# Reading a nanobody interface on a DUF4406 protein

An aspartate, the last residue but one in the target chain, places a negative charge at a site built from helices, strands and loops. The target is a DUF4406 domain-containing protein from Bacillota, possibly one domain of it, and the binder is a nanobody. Every structure and binding effect here is computed, not measured.

Target sequence: MKKLFISQPMRGKTDEEILAERADAVQSARDALGEEVEVIDSFFGTSDMSHALEYLGESLKLLARADIAYFAPGWNEARGCKIEHVCAEEYGIHHIDA

Starting nanobody: QVQLVETGGGLVQPGGSLRLSCTASGFTFSRRIMTWYRQAPGKQRELVAVIFPSGNQTNYTDSVRGRFTISRDNTKNMVYLQMNSLKPEDTAVYYCNVHRGDSWGQGTQVTVSS

Backbone model:
């Protein structure tokens, strides 16, 4: 099953908005690939990542494993999402910018 | 600024062929997934065909599979749509874009009529 990484800024969004964006990300990736996708979840069952840079490091490990990445609306205004986007471009990870 | 210019549309009879072209600028074309969309009067814009950066991976909506072929030329920043065995239901304005992009060209009209 193809792996989808979602780069999603969370600030100021409700749970409903976050879920809707994730559903749109899945559909966009399905449309591009023509097959089902598995979302690579950024939650690894730990709350110990107290530093933004550590969170970004874990996200980049997930991005490195993705077949496709989706950059949700607002990504180009969020520091972490912008860094993930540069990495996707520089390392040749296929991506969709919403 | 993303700019997309579609050309090659026209009036053809059922069973005919057309080749659409799209010139893209304002982004790193060779790294982006590109998509042809179409919009018939009174309908929502719909996905037609998708092409990945290498040109070797594509996807098509079911109604055009086997009749339409998407291709790209990364040296010229161009995307193409070869449309064969055209049907009246293919009548629409055709648009190219970055996949899920929100900057649109004027499109090119394709009319299939006897």
């Amino acid at each position: 099953m193809k792996k989808l990484f979602i780069s999603q800024p969370m600030r100021g969004k409700t749970d409903e908005e976050i879920l809707a964006e994730r559903a749109d990300a899945v559909q966009s990736a399905r449309d591009a690939l023509g097959e089902e996708v598995e979302v690579i979840d950024s939650f690894f069952g730990t709350s110990d990542m107290s530093h933004a840079l550590e969170y970004l490091g874990e996200s980049l490990k997930l991005l490195a494993r993705a077949d496709i990445a989706y950059f949700a609306p607002g990504w180009n205004e969020a520091r972490g999402c912008k860094i993930e986007h540069v990495c996707a471009e520089e390392y040749g990870i296929h991506h969709i910018d919403a | 600024q993303v700019q997309l210019v579609e050309t090659g549309g026209g009036l053809v009879q059922p069973g005919g062929s057309l080749r659409l072209s799209c010139t893209a600028s304002g982004f790193t074309f060779s790294r982006r997934i590109m998509t042809w969309y179409r919009q018939a009067p009174g309908k929502q814009r719909e996905l037609v065909a998708v092409i990945f950066p290498s040109g070797n991976q594509t996807n098509y909506t079911d109604s055009v599979r086997g009749r339409f072929t998407i291709s790209r030329d990364n040296t010229k920043n161009m995307v193409y749509l070869q449309m064969n065995s055209l049907k009246p239901e293919d009548t629409a304005v055709y648009y190219c874009n970055v996949h899920r992009g929100d900057s649109w060209g004027q499109g090119t009209q394709v009319t299939v009529s006897s």

Numbering runs sequentially along each chain, without an antibody scheme. Each mutant is made from, and compared with, the best design so far: the incumbent.

## 1. R100H/D102K

Is R100H/D102K predicted to improve binding, or is it a liability? It improves predicted binding and becomes the incumbent. In CDR3, R100 forms a salt bridge with target D24 and a hydrogen bond with S28. H100 instead hydrogen-bonds to target Y70, still packing against I96. K102 grazes target A98, where D102 has no steady contact. Neither mutation can claim the credit alone.

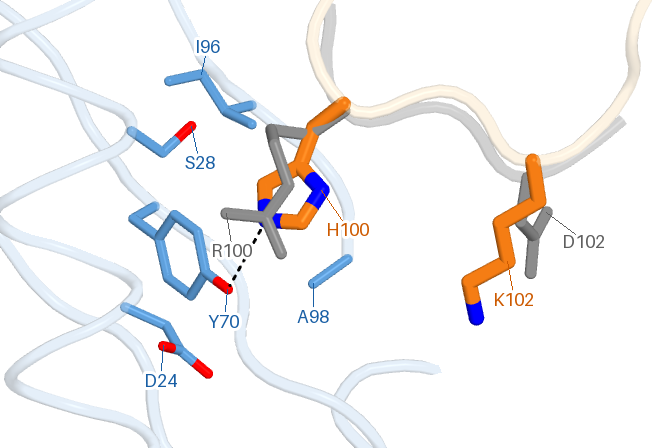
R100H/D102K near target D24, S28, Y70, I96 and A98, with old side chains gray, new ones orange and target residues blue. Throughout, dashed lines are the polar contacts of just the one model drawn; the text counts only contacts that most of the models share.

## 2. V50Y/Q57E

Could you check whether V50Y/Q57E gives the target a stronger predicted partner than the incumbent? No, a far weaker one. In CDR2, V50 rests on the target's helical A32 and Q57 brushes its L33. The mutant has no reliable pose; added bulk or added charge could be responsible.

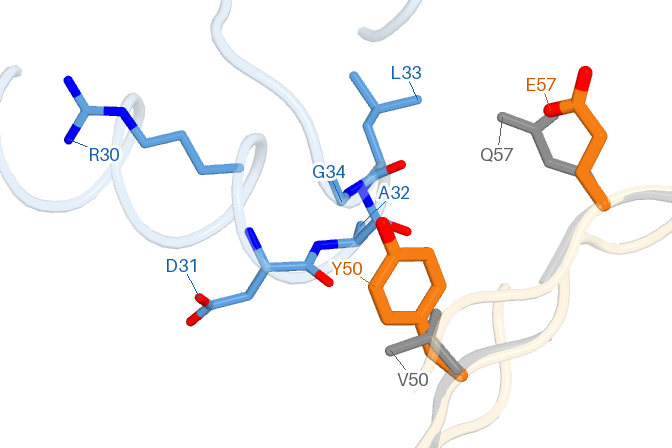
V50Y/Q57E overlaid on the incumbent's pose, beside target R30 to G34.

## 3. H99K

Is the H99K mutant expected to bind less or more avidly than the incumbent? Far less avidly. H99, in CDR3, hydrogen-bonds to the backbone and side chain of target S28 and packs against D31, A32 and I96. With lysine, no convincing pose emerges. A flexible, charged chain probably replaces the flat ring poorly.

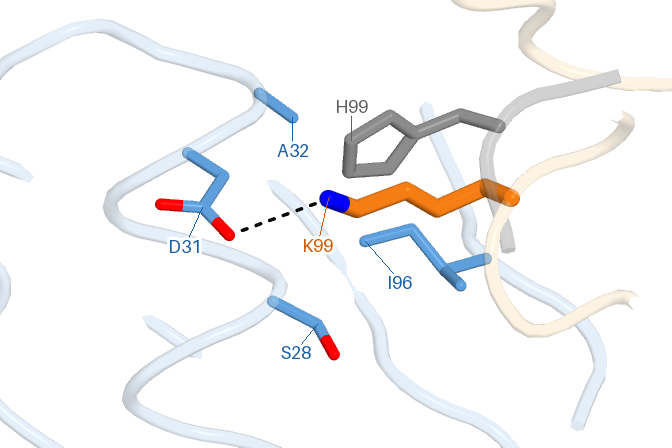
H99K near target S28, D31, A32 and I96.

## 4. H99Y

Does H99Y favour predicted binding or disfavour it? Neither, it seems, so the incumbent stays. Tyrosine keeps the bond to target S28's backbone and the packing on A32 and I96, suggesting that another polar ring can serve. Meanwhile, binder H100 shifts its hydrogen bond from target Y70 to S28.

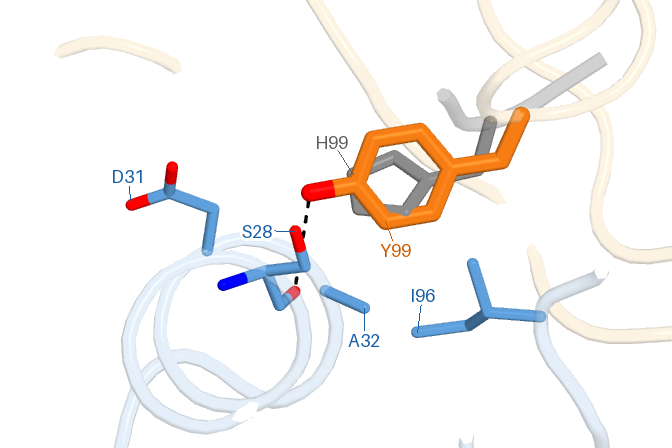
H99Y near target S28, D31, A32 and I96.

## 5. R31K

What is your best estimate: does R31K strengthen, weaken or preserve binding? It strengthens binding, by this prediction, and is carried forward. In CDR1, R31 hydrogen-bonds to the backbone of target E89, whereas K31 only skims E89 and H95. The positive charge remains, but these contacts do not explain the gain.

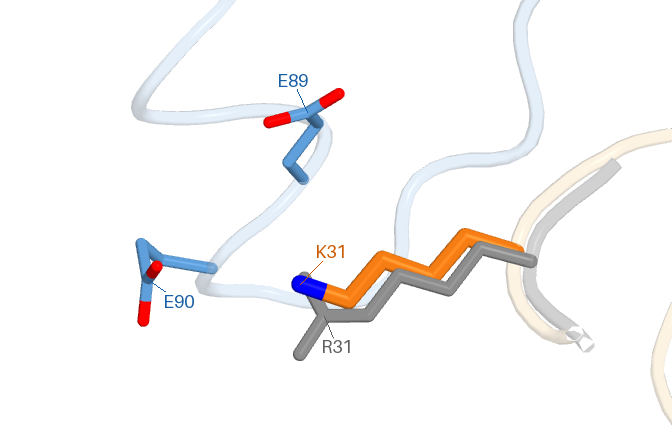
R31K near target E89 and E90.

## 6. V50R/Q57N

If V50R/Q57N were built, would it beat the incumbent at binding? Probably not; it is predicted to fall far short. V50 sits against target A32 and Q57 lightly touches L33 and H94, but the mutant finds no dependable pose. Arginine may suit that small nonpolar contact badly, though the shorter N57 could also be responsible.

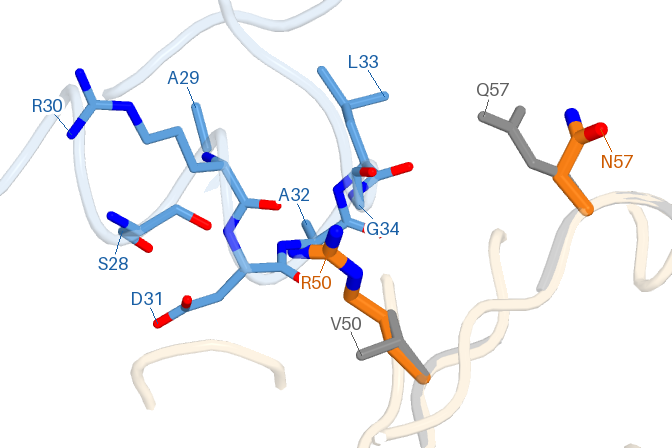
V50R/Q57N overlaid on the incumbent's pose, beside target S28 to G34.

## 7. Q57V

Does Q57V improve modelled binding, or is it a liability? It is a large liability in the model. Glutamine's faint contacts with target L33 and H94 vanish, which hardly explains so large a loss. Since changing position 57 alone can be this costly, the earlier paired mutations cannot be blamed on position 50 with any certainty.

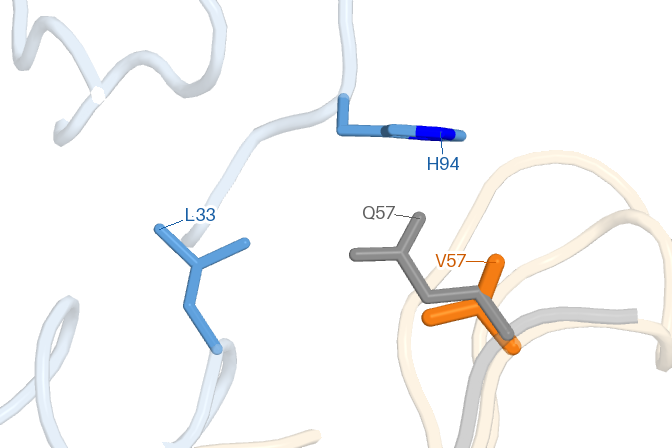
Q57V near target L33 and H94.

## 8. R32F

Does R32F give the target a stronger predicted partner than the incumbent? No, a much weaker one. R32, in CDR1, packs against target H95 and D97 and forms a salt bridge with the latter. Phenylalanine merely grazes D97, and binder P53 loses its packing on target H94. New contacts from binder F52 and H99 apparently cannot make up for the lost charge pair.

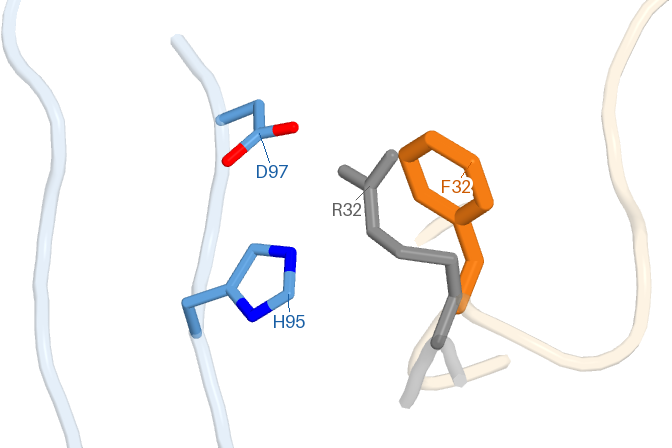
R32F near target H95 and D97.

## 9. I33N

Can you tell whether I33N should bind less or more avidly than the incumbent? Much less avidly, the model says. The binder's I33, in CDR1, packs against I68 on a target strand. Asparagine leaves the pose uncertain, plausibly because a polar amide is a poor partner for that hydrocarbon surface.

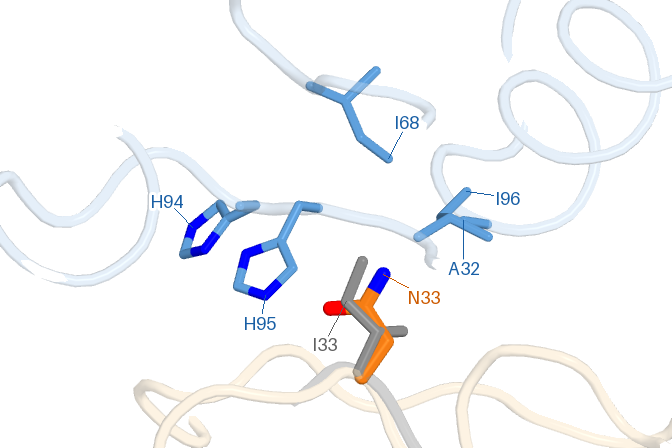
I33N overlaid on the incumbent's pose, near target A32, I68, H94, H95 and I96.

## 10. H100F

Does H100F favour or disfavour computed binding? It strongly disfavours it in the model. Phenylalanine still packs on target S28, Y70 and A98 and reaches D24, but loses the Y70 hydrogen bond and I96 contact. Binder N59 also loses its bond to target D31's backbone, hinting that the larger, nonpolar ring disturbs the wider fit.

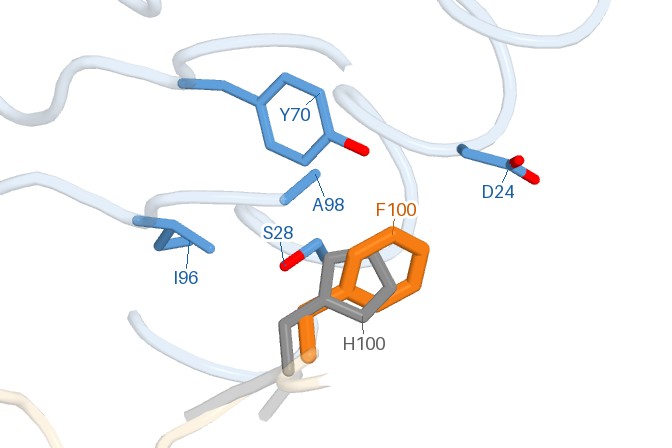
H100F near target D24, S28, Y70, I96 and A98.

## 11. R32I

By your estimate, does R32I strengthen, weaken or preserve binding? It weakens predicted binding, though less than R32F does. Isoleucine only brushes target H95 and cannot form arginine's salt bridge with D97. Binder F52 gains packing on target I68, but that seems insufficient compensation.

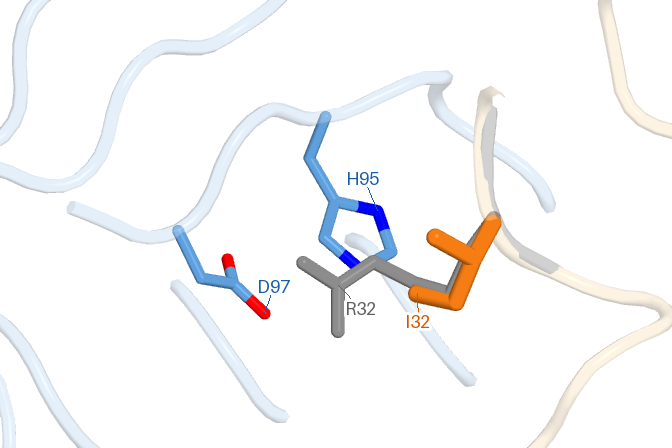
R32I near target H95 and D97.

## 12. F52I/N59M

Assuming F52I/N59M were made, would it outbind the incumbent? Probably not; the prediction puts it far behind. In CDR2, F52 covers target A32, L33 and H94, while N59 hydrogen-bonds to D31's backbone and packs on L33 and G34. The mutant, lacking both ring and amide, has no trustworthy pose, and either loss might account for that.

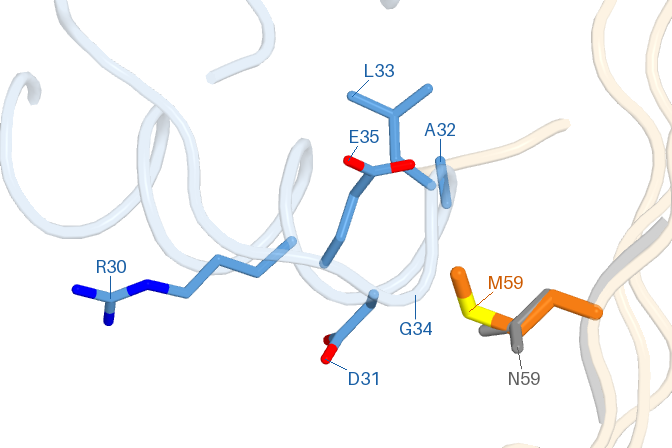
N59M overlaid on the incumbent's pose, beside target R30 to E35.

## 13. F52Y

Is F52Y expected to improve binding, or is it a liability? It is a severe predicted liability. Adding one hydroxyl to the ring that lies against target A32, L33 and H94 leaves no well-defined pose. This spot seems to need a closely fitted nonpolar side chain.

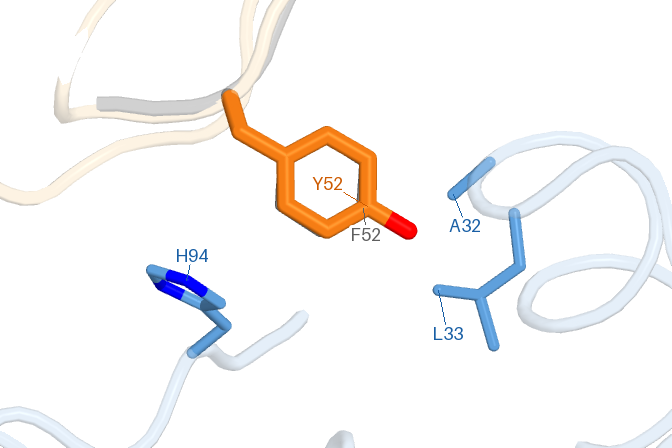
F52Y overlaid on the incumbent's pose, near target A32, L33 and H94.

## 14. H99N

Would you check whether H99N makes a stronger predicted partner than the incumbent? No, a far weaker one, without a reliable pose. Asparagine can hydrogen-bond, as histidine does to target S28, but offers less surface to D31, A32 and I96. Together with the lysine and tyrosine mutants, this suggests that the ring matters.

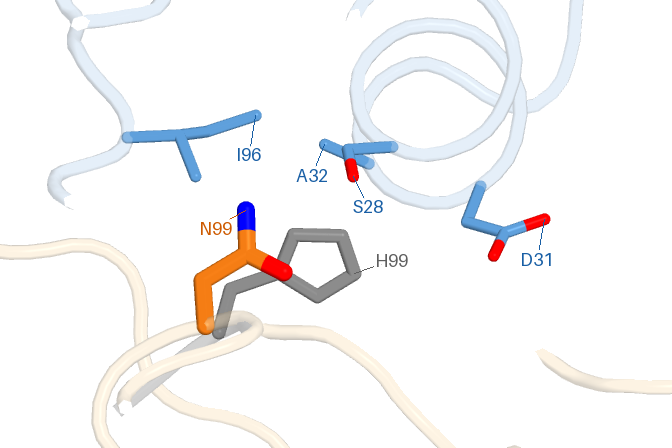
H99N near target S28, D31, A32 and I96.

## 15. K102R

Is K102R predicted to bind less or more avidly than the incumbent? About equally avidly, so lysine stays. Both positive side chains just touch the target's terminal A98, which may explain why they are interchangeable. Binder H99 gains a hydrogen bond to target S28 without evident benefit.

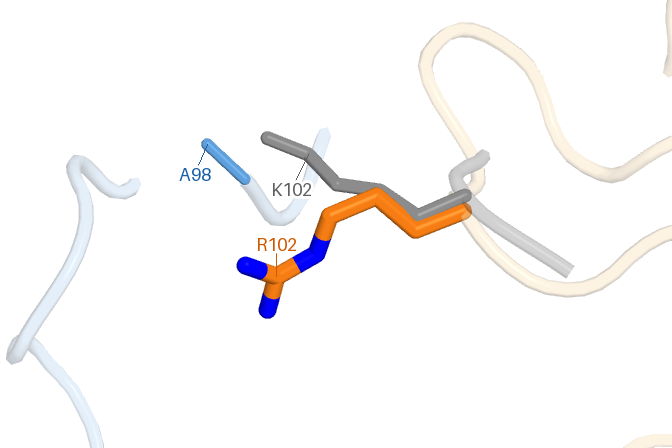
K102R near target A98.

## 16. F52R/N59L

Does F52R/N59L favour modelled binding or disfavour it? It heavily disfavours it, and the model settles on no clear pose. Arginine brings charge to where F52 meets target A32, L33 and H94, and leucine cannot reproduce N59's bond to target D31's backbone. Their separate costs are unknown.

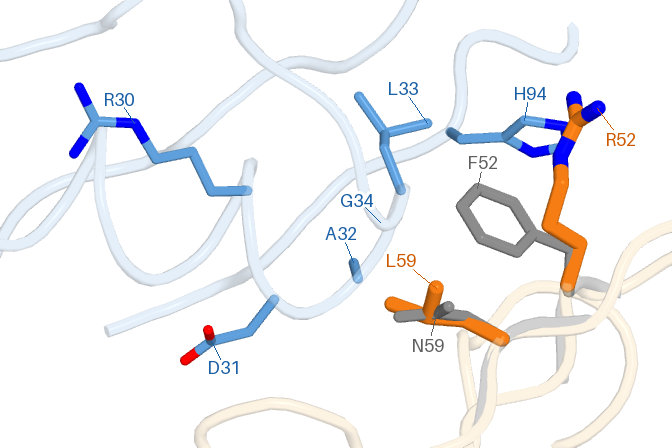
F52R/N59L overlaid on the incumbent's pose, near target R30 to G34 and H94.

## 17. H100G

Would you estimate that H100G strengthens, weakens or preserves binding? It strengthens binding, by this estimate, and becomes the incumbent. Glycine gives up histidine's bond to target Y70 and its packing on S28, Y70, I96 and A98, only grazing I96 and D97. Binder H99 gains a bond to target S28, but that also occurs in mutants that do not improve. Less crowding or a freer loop may be the benefit, consistent with the cost of phenylalanine here.

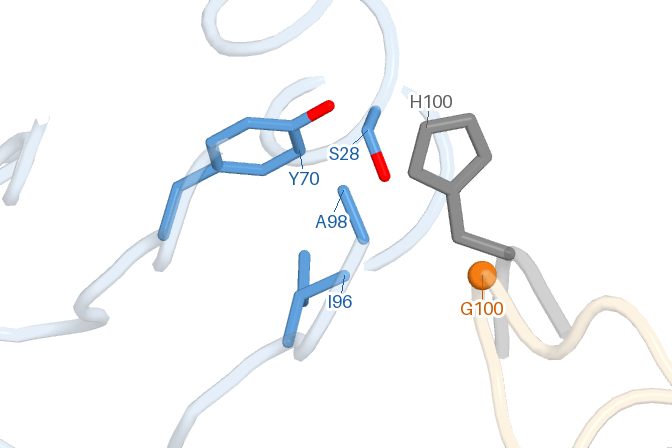
H100G near target S28, Y70, I96 and A98.

## 18. R32H/I33L

Were R32H/I33L built, would it beat the incumbent at binding? Probably not; it is expected to fall far short. Histidine replaces the salt bridge to target D97 with a hydrogen bond and loses the packing on H95. The binder's new leucine keeps isoleucine's light contacts with target A32, I68, H94 and H95. The lost charge pair is the likelier cause, though the mutations are not separated.

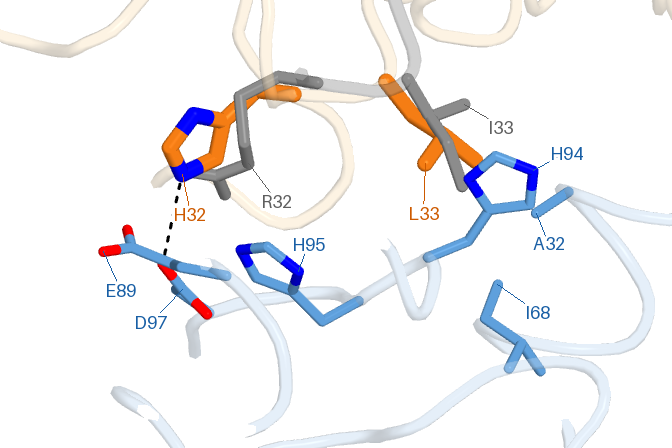
R32H/I33L near target A32, I68, E89, H94, H95 and D97.

## What the target wants

The best design overall carries R31K/R100G/D102K relative to the start and is predicted to bind far better. In its confidently modelled interface, K31 does hydrogen-bond to the backbone of target E89.

Final nanobody: QVQLVETGGGLVQPGGSLRLSCTASGFTFSKRIMTWYRQAPGKQRELVAVIFPSGNQTNYTDSVRGRFTISRDNTKNMVYLQMNSLKPEDTAVYYCNVHGGKSWGQGTQVTVSS

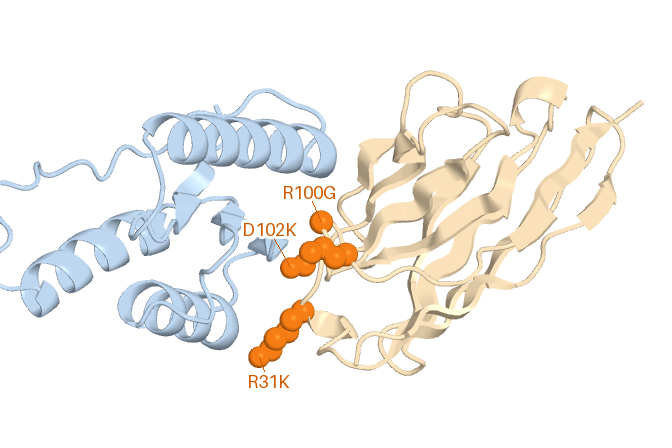
The final complex, with the target pale blue, the binder pale orange and side chains that differ from the start as orange spheres.

The predictions favour a binder with arginine at 32 to pair with target D97, phenylalanine at 52 against target A32, L33 and H94, and histidine or tyrosine at 99 to bond with target S28 and pack on I96. They also favour keeping binder I33 and Q57, despite their modest contacts. Binder V50 and N59 meet the target's D31 to G34 stretch and are sensible to retain, although neither is mutated alone.

Around that core, the predictions favour lysine at binder position 31 and glycine at 100, and accept lysine or arginine at 102. They argue against losing the charge at 32, adding a hydroxyl at 52, putting asparagine at 33, removing the ring at 99 or placing phenylalanine at 100.